Mutating a minibinder against a Flavobacterium cupin domain

The target is a cupin type-2 domain-containing protein from Flavobacterium.

Target sequence: MTDKINLVDLEKNILEHHYNDKVVSVNDHCLRIAINKNNIFPWHKHNRTDELFIVLEGNLRIEFENGEFVDLFPNDTYCIKSGIIHRTIAIGRTVNLCFESDEEDTEYIDFNE

Starting binder: NKSPEEIQRELRIIHKQNKSLFRKAKKAGDPERMESVIAQYKLILERFVKKGMISKGEAEKRFKDFLIAVAQID

Co-folded model of the target and the binder:
């Protein structure tokens, strides 16, 4: 039928405050859409793969192990290289895409203090 | 591929981090953020199911256990 997907139309039809699903597969990768509000994804890293964030709406903060962070706004992209420990924070309602490998290489990090 | 031991270790870490975030949200009197922590935990469990790392039944049990655990936080 049609393979065209309008991302704005897709996210506007999703009323949930917390949603994550695959939009399309591209070879051994996929593009995912995430809708979040004020939630935090735990500390983790990807041991072998890079992960690309693309923000469509709101403010996605990426925090790093050294305490630094970057704020992403609509039309910002950020590629997190393999091995980089990070967590993500949706500041308010935030809609982002994630382009990532289908390979399961996520390692969750326990900061024992 | 992750071993069963690695999967269980990661689930323990995820539970610990989300419980800590819930405790902080409750201390701050922020019920919207408390709900967001619960929702994020559920999404992570659903991802583990989709990746074949845990069963749907295990995910359901872990979610119920999380709700019980955070309900007991003072």
């Amino acid at each position: 039928m049609t393979d065209k997907i309008n991302l704005v139309d897709l996210e506007k039809n999703i009323l949930e405050h917390h949603y994550n699903d695959k939009v399309v597969s591209v070879n051994d990768h996929c593009l995912r859409i995430a809708i979040n509000k004020n939630n935090i994804f735990p500390w983790h890293k990807h041991n072998r793969t890079d992960e690309l964030f693309i923000v469509l709406e709101g403010n996605l903060r990426i925090e790093f192990e050294n305490g630094e962070f970057v704020d992403l706004f609509p039309n910002d992209t950020y590629c997190i290289k393999s091995g980089i420990i990070h967590r993500t924070i949706a500041i308010g309602r935030t809609v982002n895409l994630c382009f990532e490998s289908d390979e399961e290489d996520t390692e969750y990090i326990d900061f024992n203090e | 591929n992750k071993s069963p031991e690695e999967i269980q270790r990661e689930l323990r870490i995820i539970h610990k981090q989300n419980k800590s975030l819930f405790r902080k949200a409750k201390k701050a009197g922020d019920p919207e953020r408390m709900e967001s922590v619960i929702a994020q935990y559920k999404l992570i469990l659903e991802r583990f199911v989709k990746k074949g790392m845990i069963s749907k039944g295990e995910a359901e049990k872990r979610f119920k256990d999380f709700l019980i655990a955070v309900a007991q936080i003072d």

Nothing here was measured experimentally; all structures and binding effects are computational predictions.

Trial 1. Q17M changed a glutamine in the binder's first helix that lay against target P42 and W43 and hydrogen-bonded to the backbone of W43 and I109. The variant's predicted affinity was similar to that of the parent, here the starting design, which was kept. Methionine lost the hydrogen bonds but touched target P42, I109 and D110, so nonpolar contact may have made up for them.

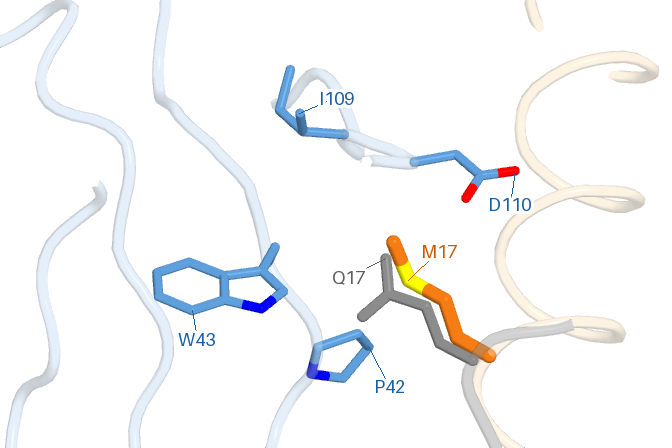
Q17M beside target P42, W43, I109 and D110, with the old side chain gray, the new one orange and target residues blue. These views use one predicted model apiece and draw its polar contacts as dashes; the text goes by what most predictions agree on, which may be fewer bonds.

Trial 2. I13L/S36L/F48S altered both main helices. Binder I13 had touched target Y108 and D110, F48 had touched Y108, and S36 had sat against N39 while hydrogen-bonding to the K37 backbone. Predicted binding was greatly diminished, and the parent stayed. The mutant could not be placed reliably on the target. Disturbing the packing around Y108 while removing a polar anchor could explain this, but the effects cannot be separated.

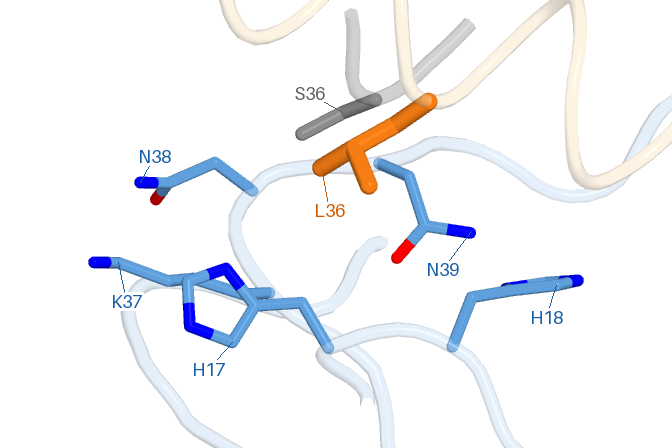
S36L with target H17, H18, K37, N38 and N39.

Trial 3. E10Q removed the charge from a first-helix residue that rested on target Y108 and hydrogen-bonded to its backbone. Relative to the parent, it made the modelled interaction stronger, and this variant became the new parent. Glutamine kept both interactions and added contact with target E107. That stretch of the target is rich in acidic residues, so a neutral amide probably offered the same hydrogen bonding with less repulsion.

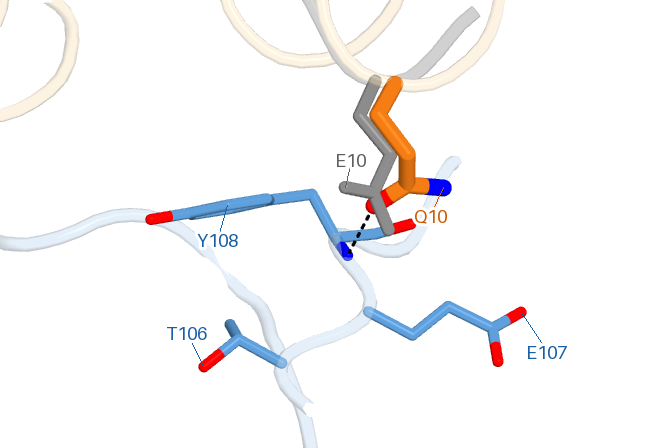
E10Q with target T106, E107 and Y108.

Trial 4. Q10L/L21A/E32I replaced binder Q10, which met target E107 and Y108, along with L21, which touched target I40, and E32, which formed a salt bridge with target K37. The binder ended up with far worse predicted binding, so the parent was retained. No trustworthy bound arrangement emerged. Leucine cannot supply the side-chain hydrogen bond of Q10, alanine offers little surface and isoleucine cannot pair with a lysine, so any of these may have contributed.

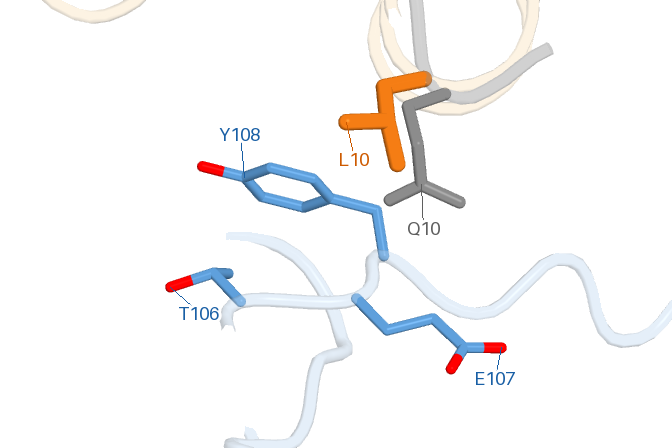
Q10L with target T106, E107 and Y108.

Trial 5. L21M/S36Q/K50I changed the binder leucine beside target I40, the serine hydrogen-bonded to target H18 and the K37 backbone, and the lysine paired with target D21. If tested, this variant would be expected to fall far behind the parent, and it was dropped. M21 still reached I40. Q36 touched H18 and N39 without either hydrogen bond, and I50 had no lasting contact. The salt bridge from binder R47 to target E100 also disappeared. The combined loss of polar interactions was a plausible cause.

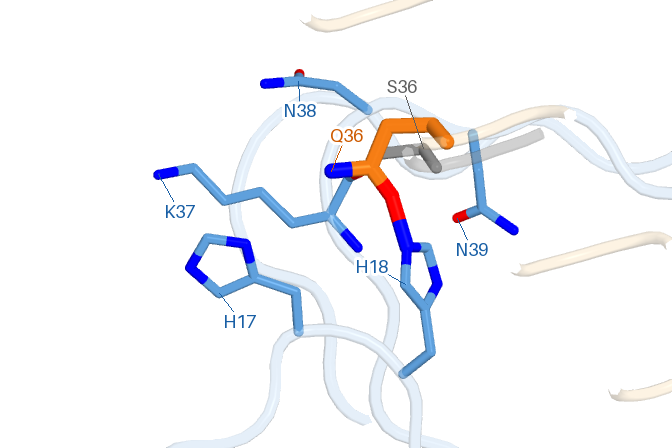
S36Q with target H17, H18, K37, N38 and N39.

Trial 6. Q10Y/I13Y/L43S involved two first-helix residues, Q10 against target E107 and Y108 and I13 against target Y108, I109 and D110, plus second-helix L43 against target H18. Predicted affinity was much lower than the parent's, and the variant was set aside. Its position on the target was too uncertain to assign contacts. Two tyrosines a helical turn apart may have crowded target Y108, while serine would have covered less of H18.

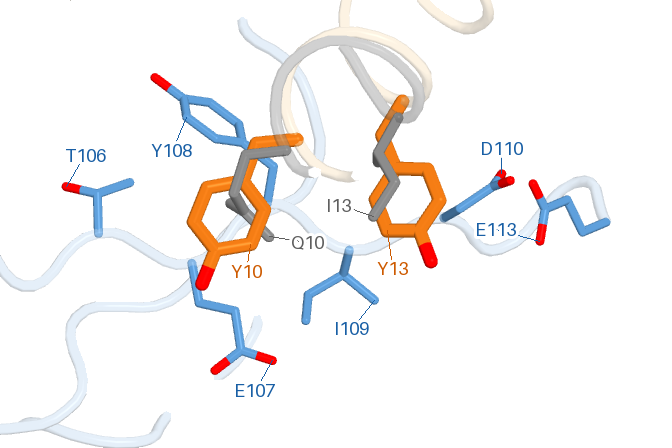
Q10Y and I13Y with target T106 through D110 and E113.

Trial 7. L21Y put an aromatic ring in place of the first-helix leucine that touched target I40. Binding was preserved in the prediction, and the parent did not change. Tyrosine kept I40, reached target P42 and hydrogen-bonded to target R87, but binder R9 lost its salt bridge to target E113. The site evidently had room for a ring, though the local gains may have been offset elsewhere.

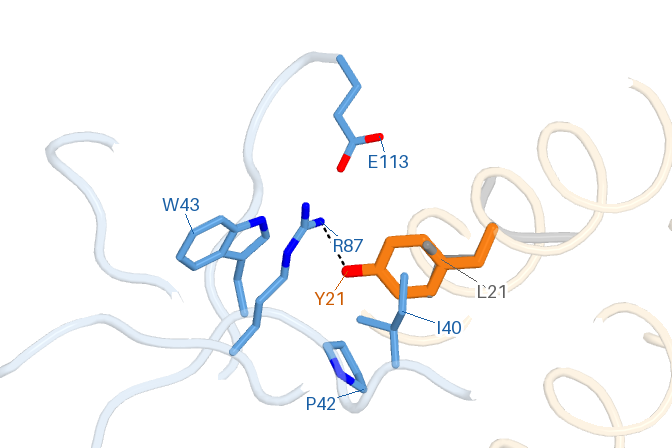
L21Y with target I40, P42, W43, R87 and E113.

Trial 8. L21T/Q40M/G57A touched all three binder helices. L21 had contacted target I40, Q40 had hydrogen-bonded to target N39 and leaned on F41, and G57 had no persistent target contact. Relative to the parent, the modelled interaction was neither stronger nor weaker, and none of these was carried forward. T21 kept I40, M40 lay against N39 and F41, and A57 stayed clear of the target. Binder R33 gained a hydrogen bond to the target N38 backbone while R47 lost its pairing with target E100, so gains and losses may have cancelled.

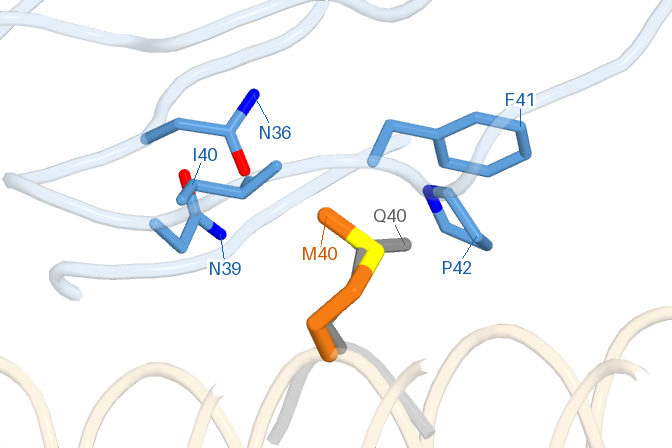
Q40M with target N36, N39, I40, F41 and P42.

Trial 9. L43M swapped the second-helix leucine resting on target H18 for a more flexible hydrophobic residue. The binder was predicted to bind about as well as before, leaving the parent in place. Methionine kept H18 and extended to target N20, although the bridge between binder R47 and target E100 was lost. Either nonpolar side chain seemed adequate to cover the histidine.

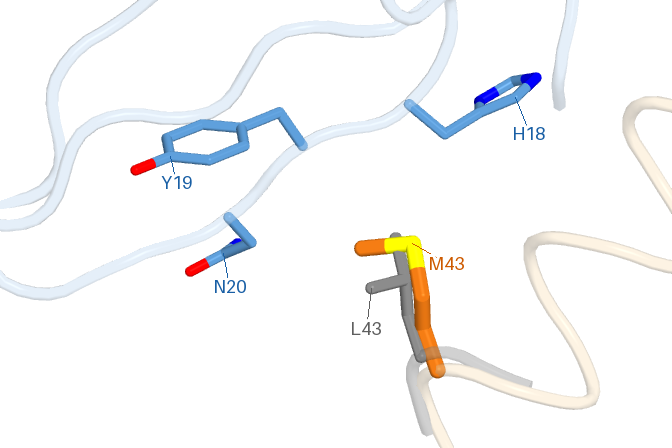
L43M with target H18, Y19 and N20.

Trial 10. E32D shortened the second-helix glutamate that lay along target K37 and formed a salt bridge with it. The prediction put it level with the parent, which was kept. Aspartate made no consistent contact with the target, presumably for lack of reach. The K37 bridge therefore appeared to contribute little, as is common for exposed ion pairs that compete with water.

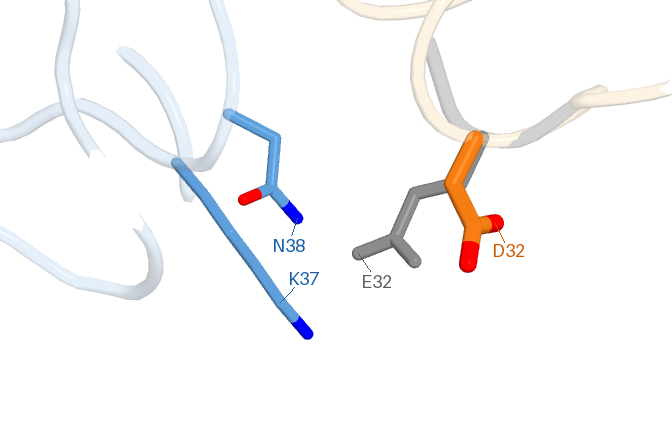
E32D with target K37 and N38.

Trial 11. R47K exchanged the second-helix arginine paired with target E100 for another basic residue. The variant had a computed affinity similar to the parent's and was not adopted. Lysine formed its salt bridge with target E104 instead. With several acidic groups nearby, one pairing could apparently stand in for another.

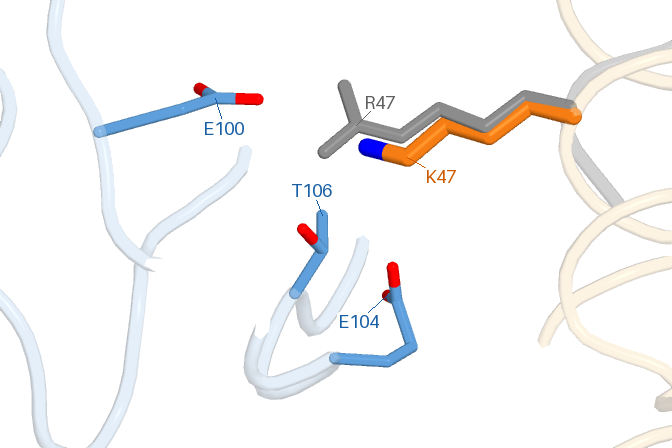
R47K with target E100, E104 and T106.

Trial 12. K51L replaced a second-helix lysine that hydrogen-bonded to the backbone of target D102. Predicted binding was preserved, and the parent stayed. Leucine rested against target E104, while binder M53 lost its contact with that residue and binder E32 no longer lay against target K37. Neither the charge nor the hydrogen bond of K51 seemed essential.

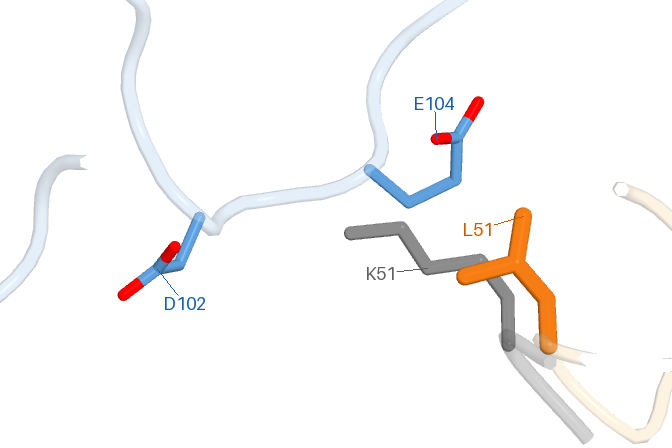
K51L with target D102 and E104.

Trial 13. Q17L/I44V/K51H changed binder Q17, which touched target P42 and W43 and bonded to the W43 and I109 backbone, I44, which touched target F41 and P42, and K51, which bonded to the target D102 backbone. Relative to the parent, the predicted interaction was much weaker, and the variant was discarded. L17 retained only P42, V44 touched F41 and Y108, and H51 hydrogen-bonded to E104. Unlike methionine in trial 1, leucine gained nothing in exchange for the lost hydrogen bonds. Thinner coverage around target P42 and W43 may have been the problem, though no single mutation can be blamed.

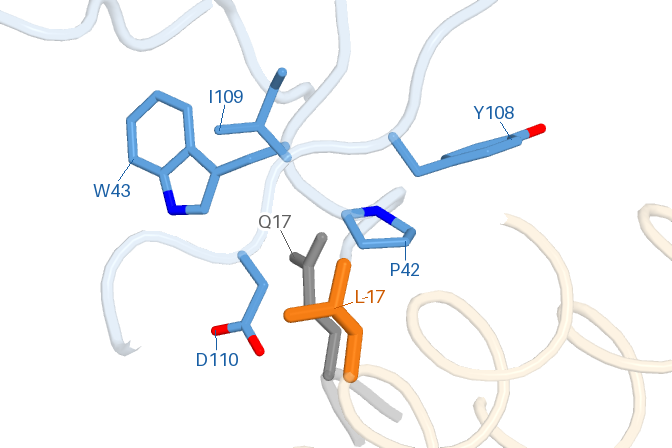
Q17L with target P42, W43, Y108, I109 and D110.

Trial 14. L21V placed a smaller, branched residue at the first-helix position facing target I40. The binder ended up binding better in the model, and L21V joined E10Q in the new parent. Valine still touched I40, and binder R33 gained a hydrogen bond to the target N38 backbone. A compact hydrophobic group may have let the neighboring helix settle closer. However, the same bond appeared alongside threonine in trial 8 with no net gain, so the contacts did not fully explain the result.

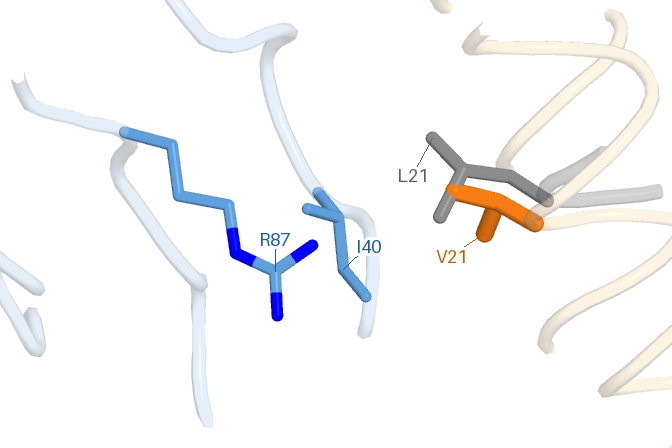
L21V with target I40 and R87.

Trial 15. Q40R introduced a positive charge at the second-helix position that hydrogen-bonded to target N39 and touched F41. If tested, it would be expected to land far behind the parent, so glutamine was kept. Arginine still touched F41, but its hydrogen bond went to target N36. A bulky charged group was probably hard to accommodate beside this partly hydrophobic strand, where neutral glutamine and methionine had both been tolerated.

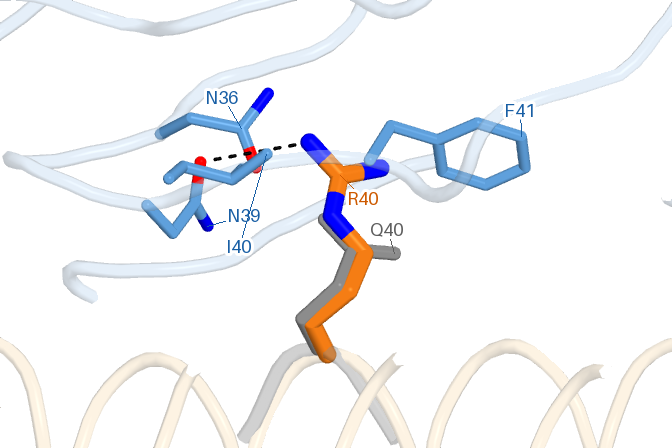
Q40R with target N36, N39, I40 and F41.

Trial 16. K24E/P31K/Q40M combined mutations at binder K24 and P31, neither in regular contact with the target, with replacement of the glutamine beside target N39 and F41. Predicted affinity was higher than the parent's, and all three were carried forward. M40 lay across target N39, I40 and F41, while E24 and K31 stayed off the interface. Methionine may have suited that nonpolar surface, and the other two may have affected helix stability or charge balance. Q40M had also been in the unchanged result of trial 8 and was never tried alone, so the credit belonged to the set.

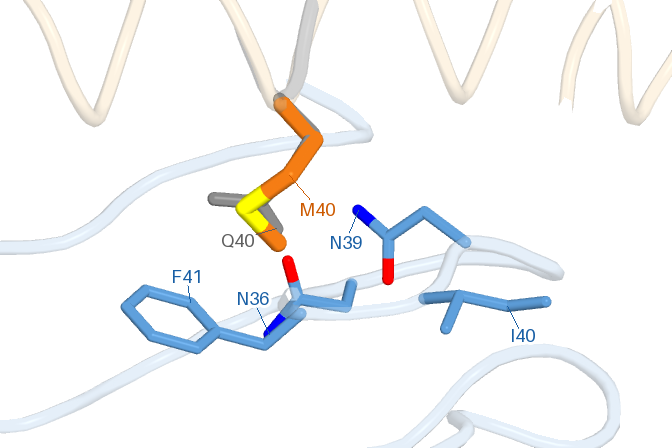
Q40M with target N36, N39, I40 and F41.

Trial 17. R47L removed a binder arginine that paired with target E100 but also pressed against the like-charged target R32. The mutant's modelled binding was preserved, and the parent was retained. Leucine only grazed target N20 and R32. Losing an attraction and a repulsion together probably left little net change.

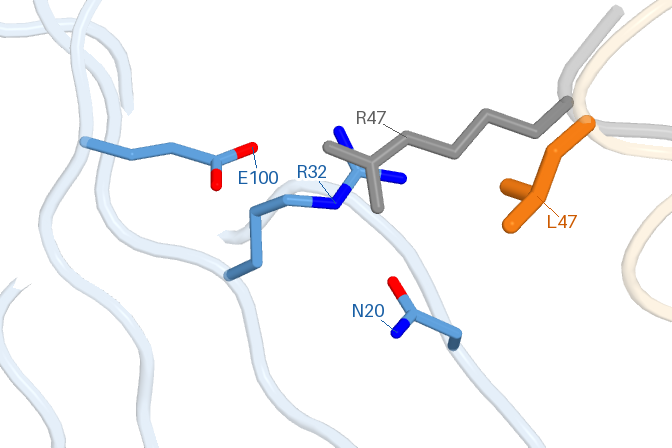
R47L with target N20, R32 and E100.

Trial 18. K2E/I14R/Q17H altered the binder's N-terminal loop and first helix. K2 had paired with target E104 and bonded to the T106 backbone, I14 had touched target Y108, and Q17 had sat against target P42 and W43 with backbone hydrogen bonds to W43 and I109. Relative to the parent, the predicted interaction was far weaker, and the mutations were not kept. The model gave no dependable binding mode. Likely contributors were an acid facing E104, a charge in the packing around Y108 and a ring poorly shaped to replace glutamine.

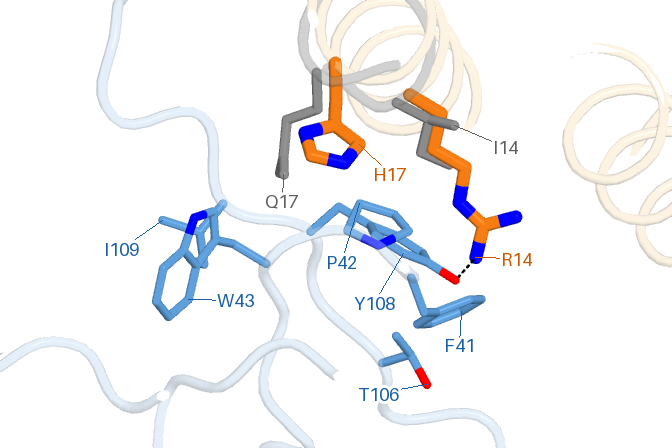
I14R and Q17H with target F41, P42, W43, T106, Y108 and I109.

The best design overall came from trial 16 and carried E10Q/L21V/K24E/P31K/Q40M. It was predicted to bind far better than the starting design, with a confidently modelled interface.

Final binder: NKSPEEIQRQLRIIHKQNKSVFREAKKAGDKERMESVIAMYKLILERFVKKGMISKGEAEKRFKDFLIAVAQID

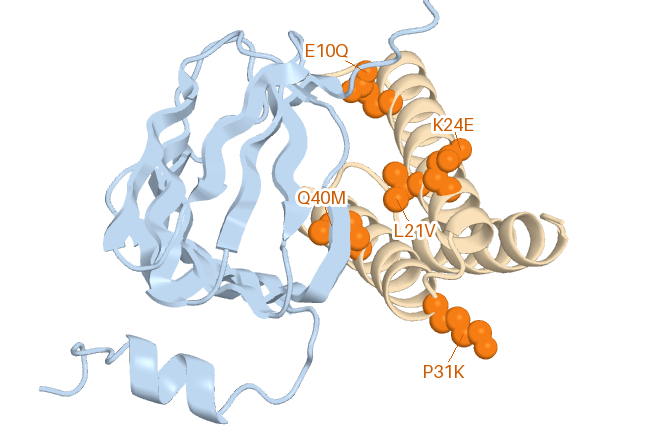
The whole final complex, with the target pale blue, the binder pale orange and side chains differing from the start as orange spheres.

The predictions favor a binder that covers two target segments, N39 to W43 and E107 to D110. Around target Y108, that means a neutral hydrogen-bonding Q10 supported by hydrophobic I13, I14 and F48. Along the other segment, it means compact V21 against target I40, an uncharged residue such as methionine at binder position 40, and I44 against target F41 and P42. Binder Q17 links the two segments through backbone hydrogen bonds, although methionine served about as well. Near target H18, the favored designs kept a small polar S36 and leucine or methionine at binder position 43.

The charged binder residues at 32, 47 and 51 were individually replaceable with little predicted effect, whereas K2 and K50, which pair with target E104 and D21, were never mutated alone. The clearest things to avoid are arginine at binder position 40 and an acid at position 10. Variants that disrupted the packing around target Y108 or enlarged binder S36 also fared much worse in the predictions, but each carried several mutations, so those cautions are less certain.